User: What is the starting design, and how does it sit on its target, a Sel1 repeat family protein from Acinetobacter?

Target: MAFAINDLDTGLKAYYQKNYKVAFDSFEKSAKAGYSFSQNEYGLLFAEGLGVEQDYYKAYAWISVAAETENDQAIKNLKNFTQIFNIQEMKKAKELANQYKTLYLK

Starting binder: DELKRRARALARQVVDEFLAEHPDRERLSPEQVEQIMELAELMLRRIGGEPLSKSQRRIVRRAVRDRAAEVAAER

Here is the predicted structure of the unmutated complex.
């Protein structure tokens, strides 16, 4: 039986080996299971385009889910997006983040 | 001191979540404790951005062991 903690472990090991495709797949599973640490990491992969095509909107949305449960790293990471997005982009990013919170917050 | 607080928080998070996924278990096996220690080390390394020193590894591994003992006493 695969558990979300094992997916977090696999994701971190893959990340350090620079195997970003495996990190992406593993963090996706644990992020969807509700682990804020994984939600932050998964969002950072989108922000950096590691193992996936870069997508700042998805990055913001996933990091916002992690920040909602007070993950300190996610809270810090959200501030960086005020330097990336203009006003309209931030509005769009917040709309997507609200959708993700509905789907993935426990 | 800050390291010890982070290590305890990570240990609690990982131990408690592992046991929540295994509701039939009263305590972790030695192999599971080792797996959780290794995971906690990876998480702490990710937060800090640098490989852990031997001292830092000892601190986080002790935090996991202490949390595992606490949970065993509670159940």
């Amino acid at each position: 039986m695969a558990f979300a903690i094992n997916d977090l472990d696999t994701g971190l090991k893959a990340y350090y080996q620079k195997n970003y495709k495996v990190a992406f797949d593993s963090f996706e599973k644990s992020a969807k299971a509700g682990y804020s640490f994984s939600q932050n990491e998964y969002g950072l992969l989108f922000a950096e385009g590691l193992g996936v095509e870069q997508d700042y909107y998805k990055a913001y949305a996933w990091i916002s889910v992690a920040a909602e449960t007070e993950n300190d790293q996610a809270i810090k990471n959200l501030k960086n997006f005020t330097q990336i997005f203009n006003i309209q982009e931030m509005k769009k990013a917040k709309e997507l983040a609200n959708q993700y919170k509905t789907l993935y917050l426990k | 001191d800050e390291l010890k607080r982070r290590a305890r928080a990570l240990a609690r998070q990982v131990v408690d979540e592992f046991l929540a996924e295994h509701p039939d278990r009263e305590r972790l096996s030695p192999e599971q404790v080792e797996q959780i220690m290794e995971l906690a080390e990876l998480m702490l390394r990710r937060i800090g951005g640098e490989p852990l020193s031997k001292s830092q590894r000892r601190i986080v591994r002790r935090a996991v062991r202490d949390r595992a003992a606490e949970v065993a006493a509670e159940r």

Reply: It is a helical minibinder of 75 residues. Its second helix lies across target Ile5, Leu8, Leu12, Tyr16 and Phe37, while its first reaches target Phe3, Ile5 and Tyr35. Every structure and binding effect here is a prediction, presumably reasonable but not measured.

User: Binder Leu42 rests against target Leu12, Lys13 and Tyr16. What does L42I do?

Reply: The modelled interface is essentially unchanged. Isoleucine, equally large and nonpolar, keeps those partners. The starting design remains the current lead.

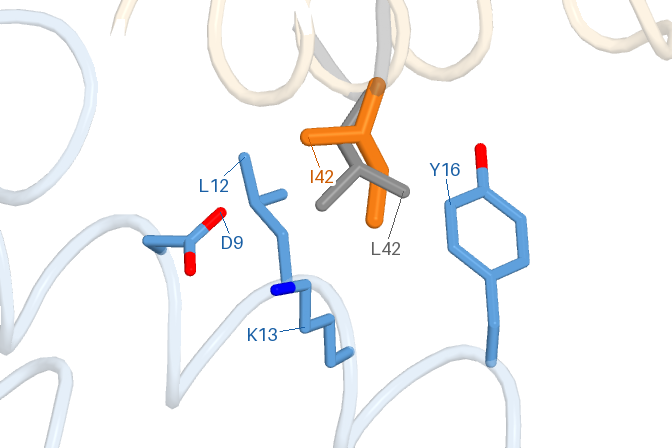
L42I beside target Leu12, Lys13 and Tyr16, with the old side chain gray, the new one orange and target residues blue. Throughout, dashed lines are the polar contacts of just the one model drawn; the text follows the consensus of the predictions, so the two can differ.

User: And I59Q? Ile59, in the binder's third helix, has no steady target contact.

Reply: It is predicted to improve binding and becomes the current lead. Gln59 has no steady partner either, though binder Leu10 now meets target Phe37. Any benefit seems indirect.

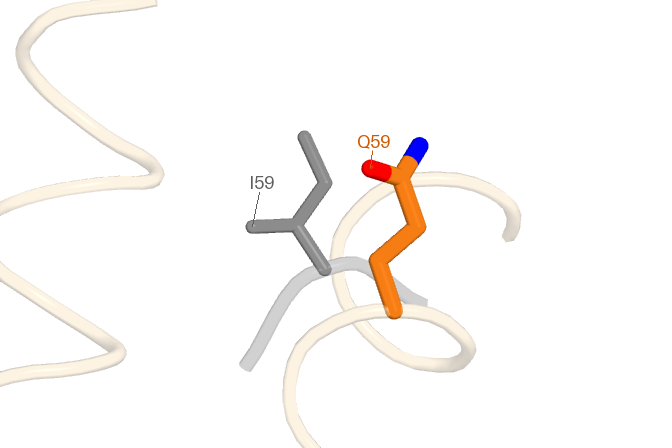
I59Q, with the old binder overlaid on the new pose and no target residue near enough to draw.

User: What about M43I, where methionine touches target Leu8 and Phe37?

Reply: The modelled interface deteriorates. Ile43 misses Leu8, and Phe37 trades binder Arg46 and Ile47 for Gln13 and Val14. In this pose, methionine's reach probably helps seat the helix.

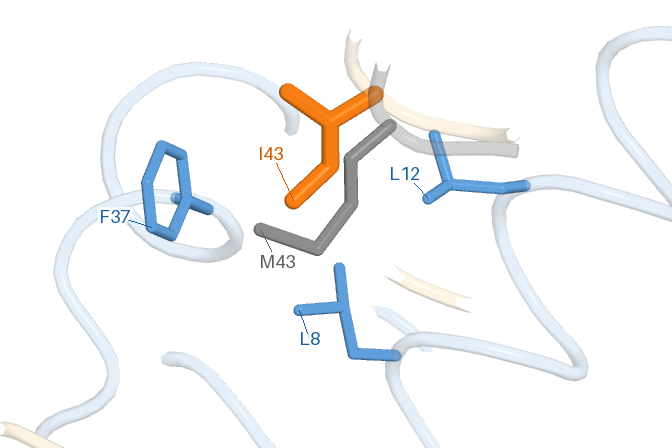
M43I with target Leu8, Leu12 and Phe37.

User: How does R6H/H22F fare? Binder Arg6 lies near the like-charged target Lys76, and His22 has no steady partner in the current lead.

Reply: The pair is expected to hurt. Neither new residue makes a lasting contact, and a possible repulsion is gone, so the contacts leave this unexplained.

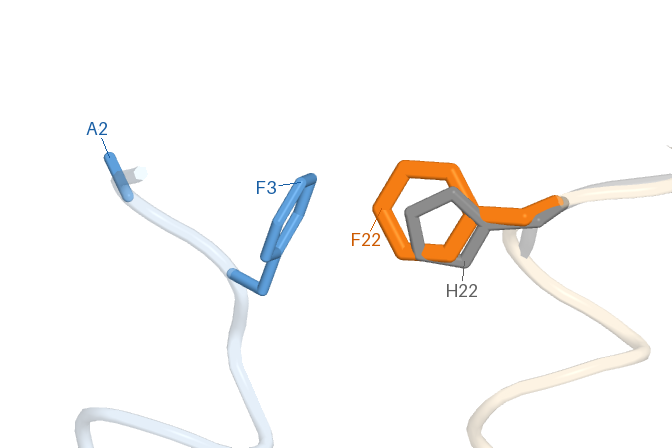
H22F near target Ala2 and Phe3.

User: Consider E38H/I47L. Binder Glu38 forms a salt bridge with target Lys13 but sits near Asp9; Ile47 touches target Phe37 and Gln73.

Reply: Predicted binding is impaired. Leu47 keeps both partners, while His38 only grazes Asp9 and Lys13. The lost salt bridge may matter, but neither edit is isolated.

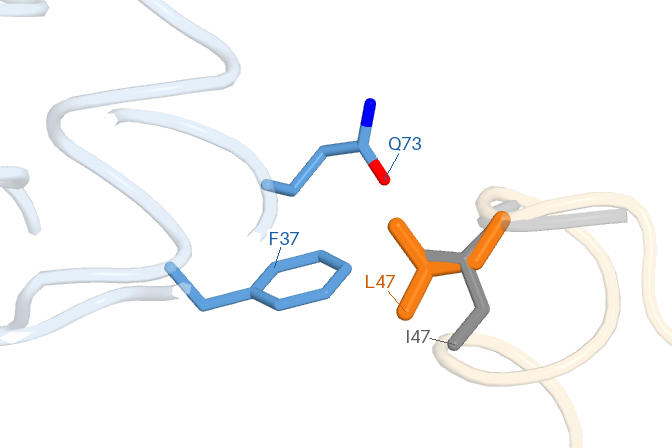
I47L against target Phe37 and Gln73.

User: Binder Arg45 leans on target Tyr16. What happens with R45M?

Reply: It is expected to hurt. Met45 still meets the ring, but binder Leu42 loses its backbone hydrogen bond to Tyr16, and Leu10 leaves target Phe37. Arginine may position the helix better.

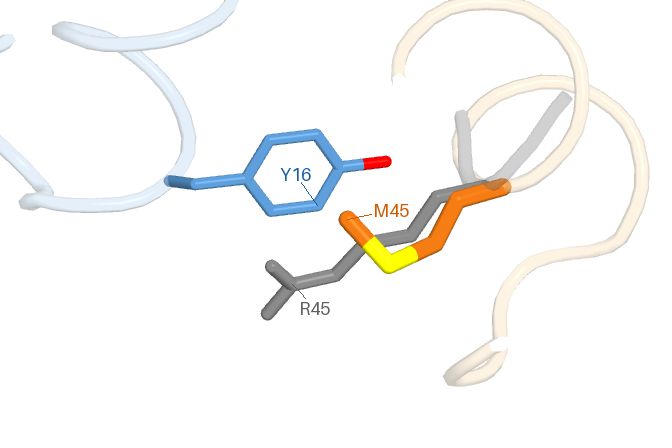
R45M beside target Tyr16.

User: And L39W, where leucine nestles among target Ile5, Leu8 and Asp9?

Reply: The modelled interface deteriorates sharply, and the binder can no longer be placed reliably. Tryptophan is probably too bulky for this spot.

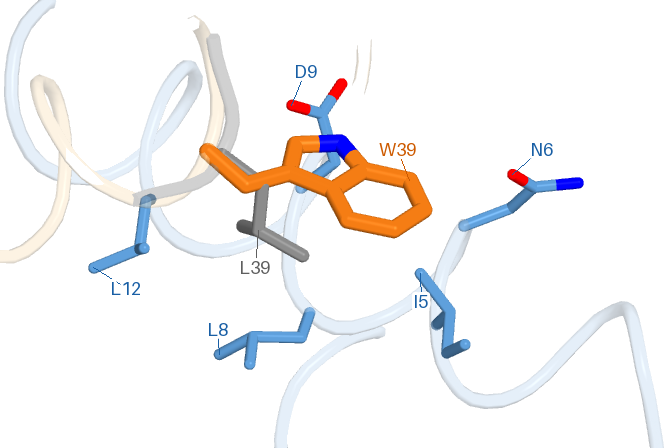
L39W overlaid on the earlier pose, with target Ile5, Leu8 and Asp9.

User: What of E21V/R46T? Binder Glu21 hydrogen-bonds to target Tyr35. Arg46 touches target Leu12 and Phe37, hydrogen-bonds to Tyr15 and, through its backbone, Tyr16, and forms a salt bridge with Glu41.

Reply: This variant is predicted to impair binding severely, leaving the pose uncertain. Threonine lacks arginine's reach and charge, and valine's side chain cannot hydrogen-bond. Either loss could contribute.

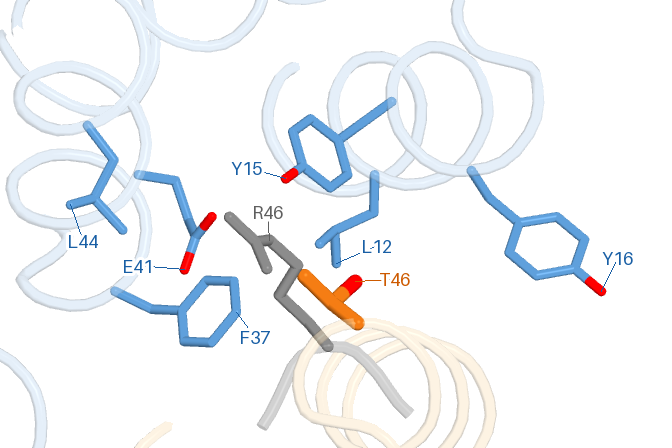
R46T with target Tyr15, Tyr16, Phe37 and Glu41.

User: Take L42Y/M43L, which replaces the residues covering target Leu12, Lys13 and Tyr16, and Leu8 and Phe37, respectively.

Reply: It is expected to hurt badly. Tyr42 keeps leucine's partners, but Leu43 swaps Leu8 for Leu12, and binder Arg46 and Ile47 both lose Phe37. The new shapes may unseat the helix, though their effects cannot be separated.

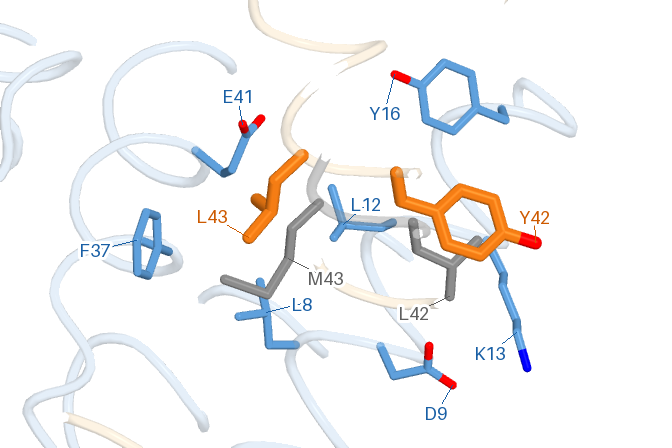
L42Y/M43L with target Leu8, Leu12, Tyr16 and Phe37.

User: What does I47V do, given that isoleucine touches target Phe37 and Gln73?

Reply: Predicted binding holds about steady. Valine keeps Phe37 and lets go of Gln73, suggesting that this second contact is dispensable. The current lead retains isoleucine.

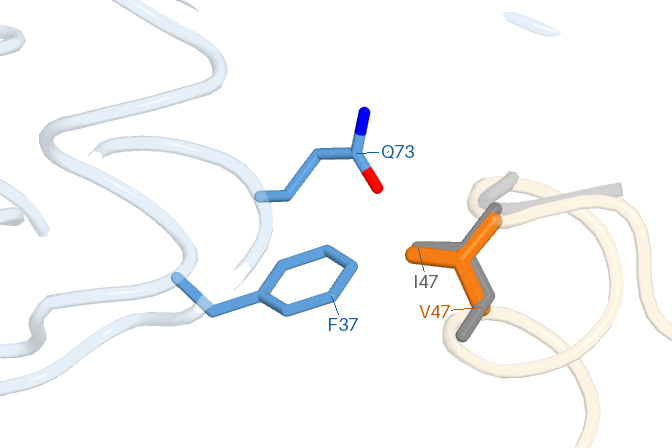
I47V beside target Phe37 and Gln73.

User: And that edit within V14L/I47V? Binder Val14 only brushes target Ile5.

Reply: Here the modelled interface deteriorates. Leu14 still only brushes Ile5 and Val47 touches both Phe37 and Gln73, but the Leu10 contact and Leu42 backbone bond disappear from the binder. Since I47V alone is neutral, V14L or the combination is the likely cause.

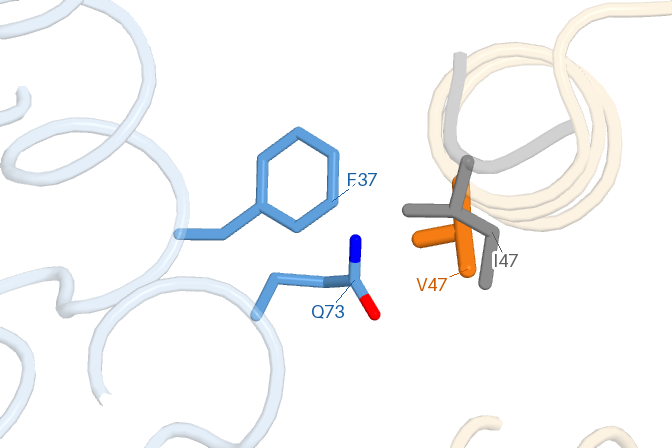
I47V with target Phe37 and Gln73.

User: How about L42H/I47T, replacing the leucine against target Leu12, Lys13 and Tyr16 and the isoleucine against Phe37 and Gln73?

Reply: A large loss of binding is predicted, with no dependable pose. Both edits put polar groups against largely nonpolar surfaces, which plausibly weakens the packing.

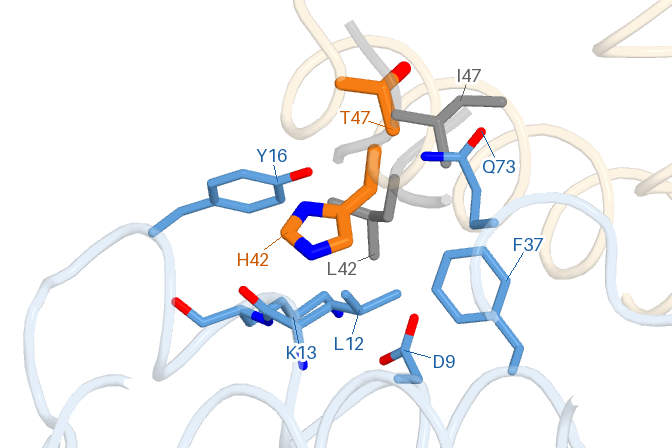
L42H/I47T overlaid on the earlier pose, with target Leu12, Tyr16, Phe37 and Gln73.

User: What about E21Q/R46K? Glu21 bonds to target Tyr35, and Arg46 to target Tyr15, Tyr16 and Glu41.

Reply: Together they are expected to hurt. Lys46 preserves the salt bridge and backbone bond but loses the hydrogen bond to Tyr15, while Gln21 leaves Tyr35 for target Phe3. Either missing bond might be responsible.

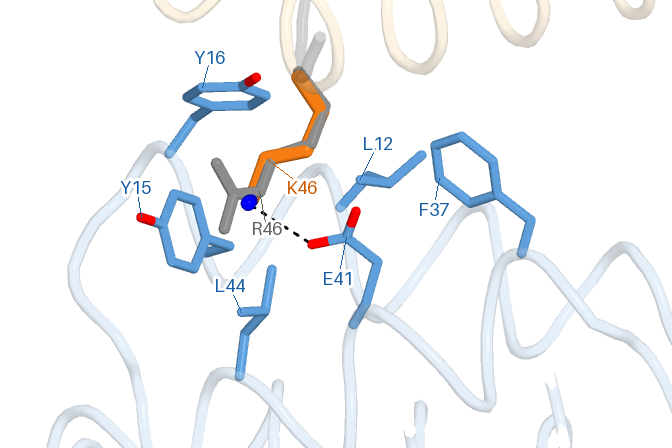
R46K with target Tyr15, Tyr16, Phe37 and Glu41.

User: And L42V, at the site facing target Leu12, Lys13 and Tyr16?

Reply: The modelled interface deteriorates greatly, and no convincing placement emerges. Isoleucine, branched in the same way, is tolerated on the starting design, so valine is probably just too short.

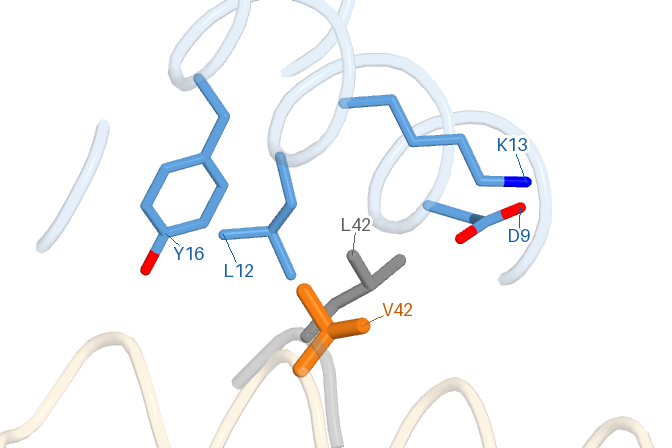
L42V with target Leu12, Lys13 and Tyr16.

User: What does V33R/L42M do? Binder Val33 has no steady target contact, and Leu42 has those same partners.

Reply: The modelled interface improves, making this the current lead. Met42 keeps leucine's contacts, and Arg33 finds no steady partner. The pose shifts: binder Ser53 hydrogen-bonds to target Asp72 and Ser55 to the backbone of target Glu70, while first-helix contacts with target Ile5, Tyr35 and Phe37 fall away. Methionine's flexibility may permit this, but neither edit can be credited alone.

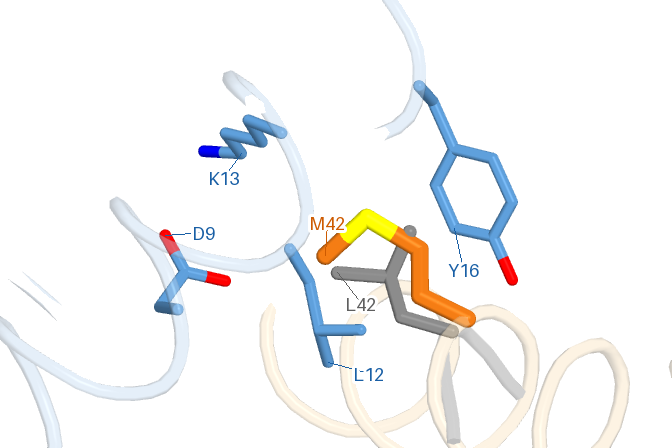
L42M with target Leu12, Lys13 and Tyr16.

User: How does M43I fare on this lead, where methionine touches target Leu8, Leu12 and Phe37?

Reply: Little change in binding is predicted, and methionine stays. Ile43 loses Leu12 but this time reaches Leu8 as well as Phe37, perhaps explaining why the shifted pose tolerates it.

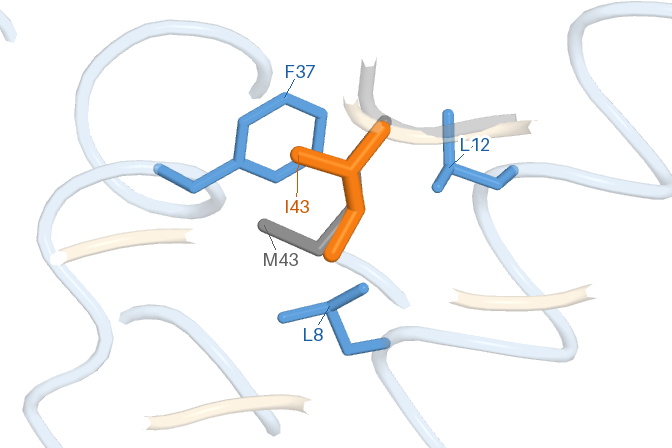
M43I beside target Leu8, Leu12 and Phe37.

User: Which design comes out best overall?

Reply: The one carrying V33R/L42M/I59Q, with a confidently modelled interface and far better predicted binding than the start.

Final binder: DELKRRARALARQVVDEFLAEHPDRERLSPEQREQIMELAEMMLRRIGGEPLSKSQRRQVRRAVRDRAAEVAAER

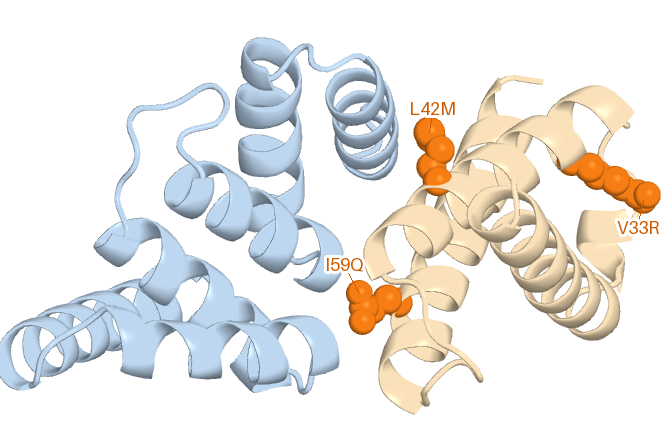
The final complex, with the target pale blue, the binder pale orange and side chains differing from the start as orange spheres.

User: So what does this target want from a binder?

Reply: The predictions favor a helix with well-fitted nonpolar side chains over target Ile5, Leu8, Leu12, Tyr16 and Phe37. That means leucine at binder position 39, leucine, isoleucine or methionine at 42, methionine at 43 (or isoleucine in the shifted pose), and isoleucine or valine at 47. They also favor Arg45 against target Tyr16, and Arg46 reaching target Tyr15 and Glu41.

In the final pose, polar contacts extend this core. Binder Ser53 and Ser55 bond to target Asp72, Gln59 to Asn71 and Gln73, Asp66 to Tyr35, and Arg67 to Asn6 and Asp9, though no variant tests these bonds individually.

The predictions argue against tryptophan at 39, valine at 42 and methionine at 45. Less certainly, since the evidence comes from paired edits, they disfavor rings at 42, threonine at 47, and replacing Glu21, Glu38 or Arg46.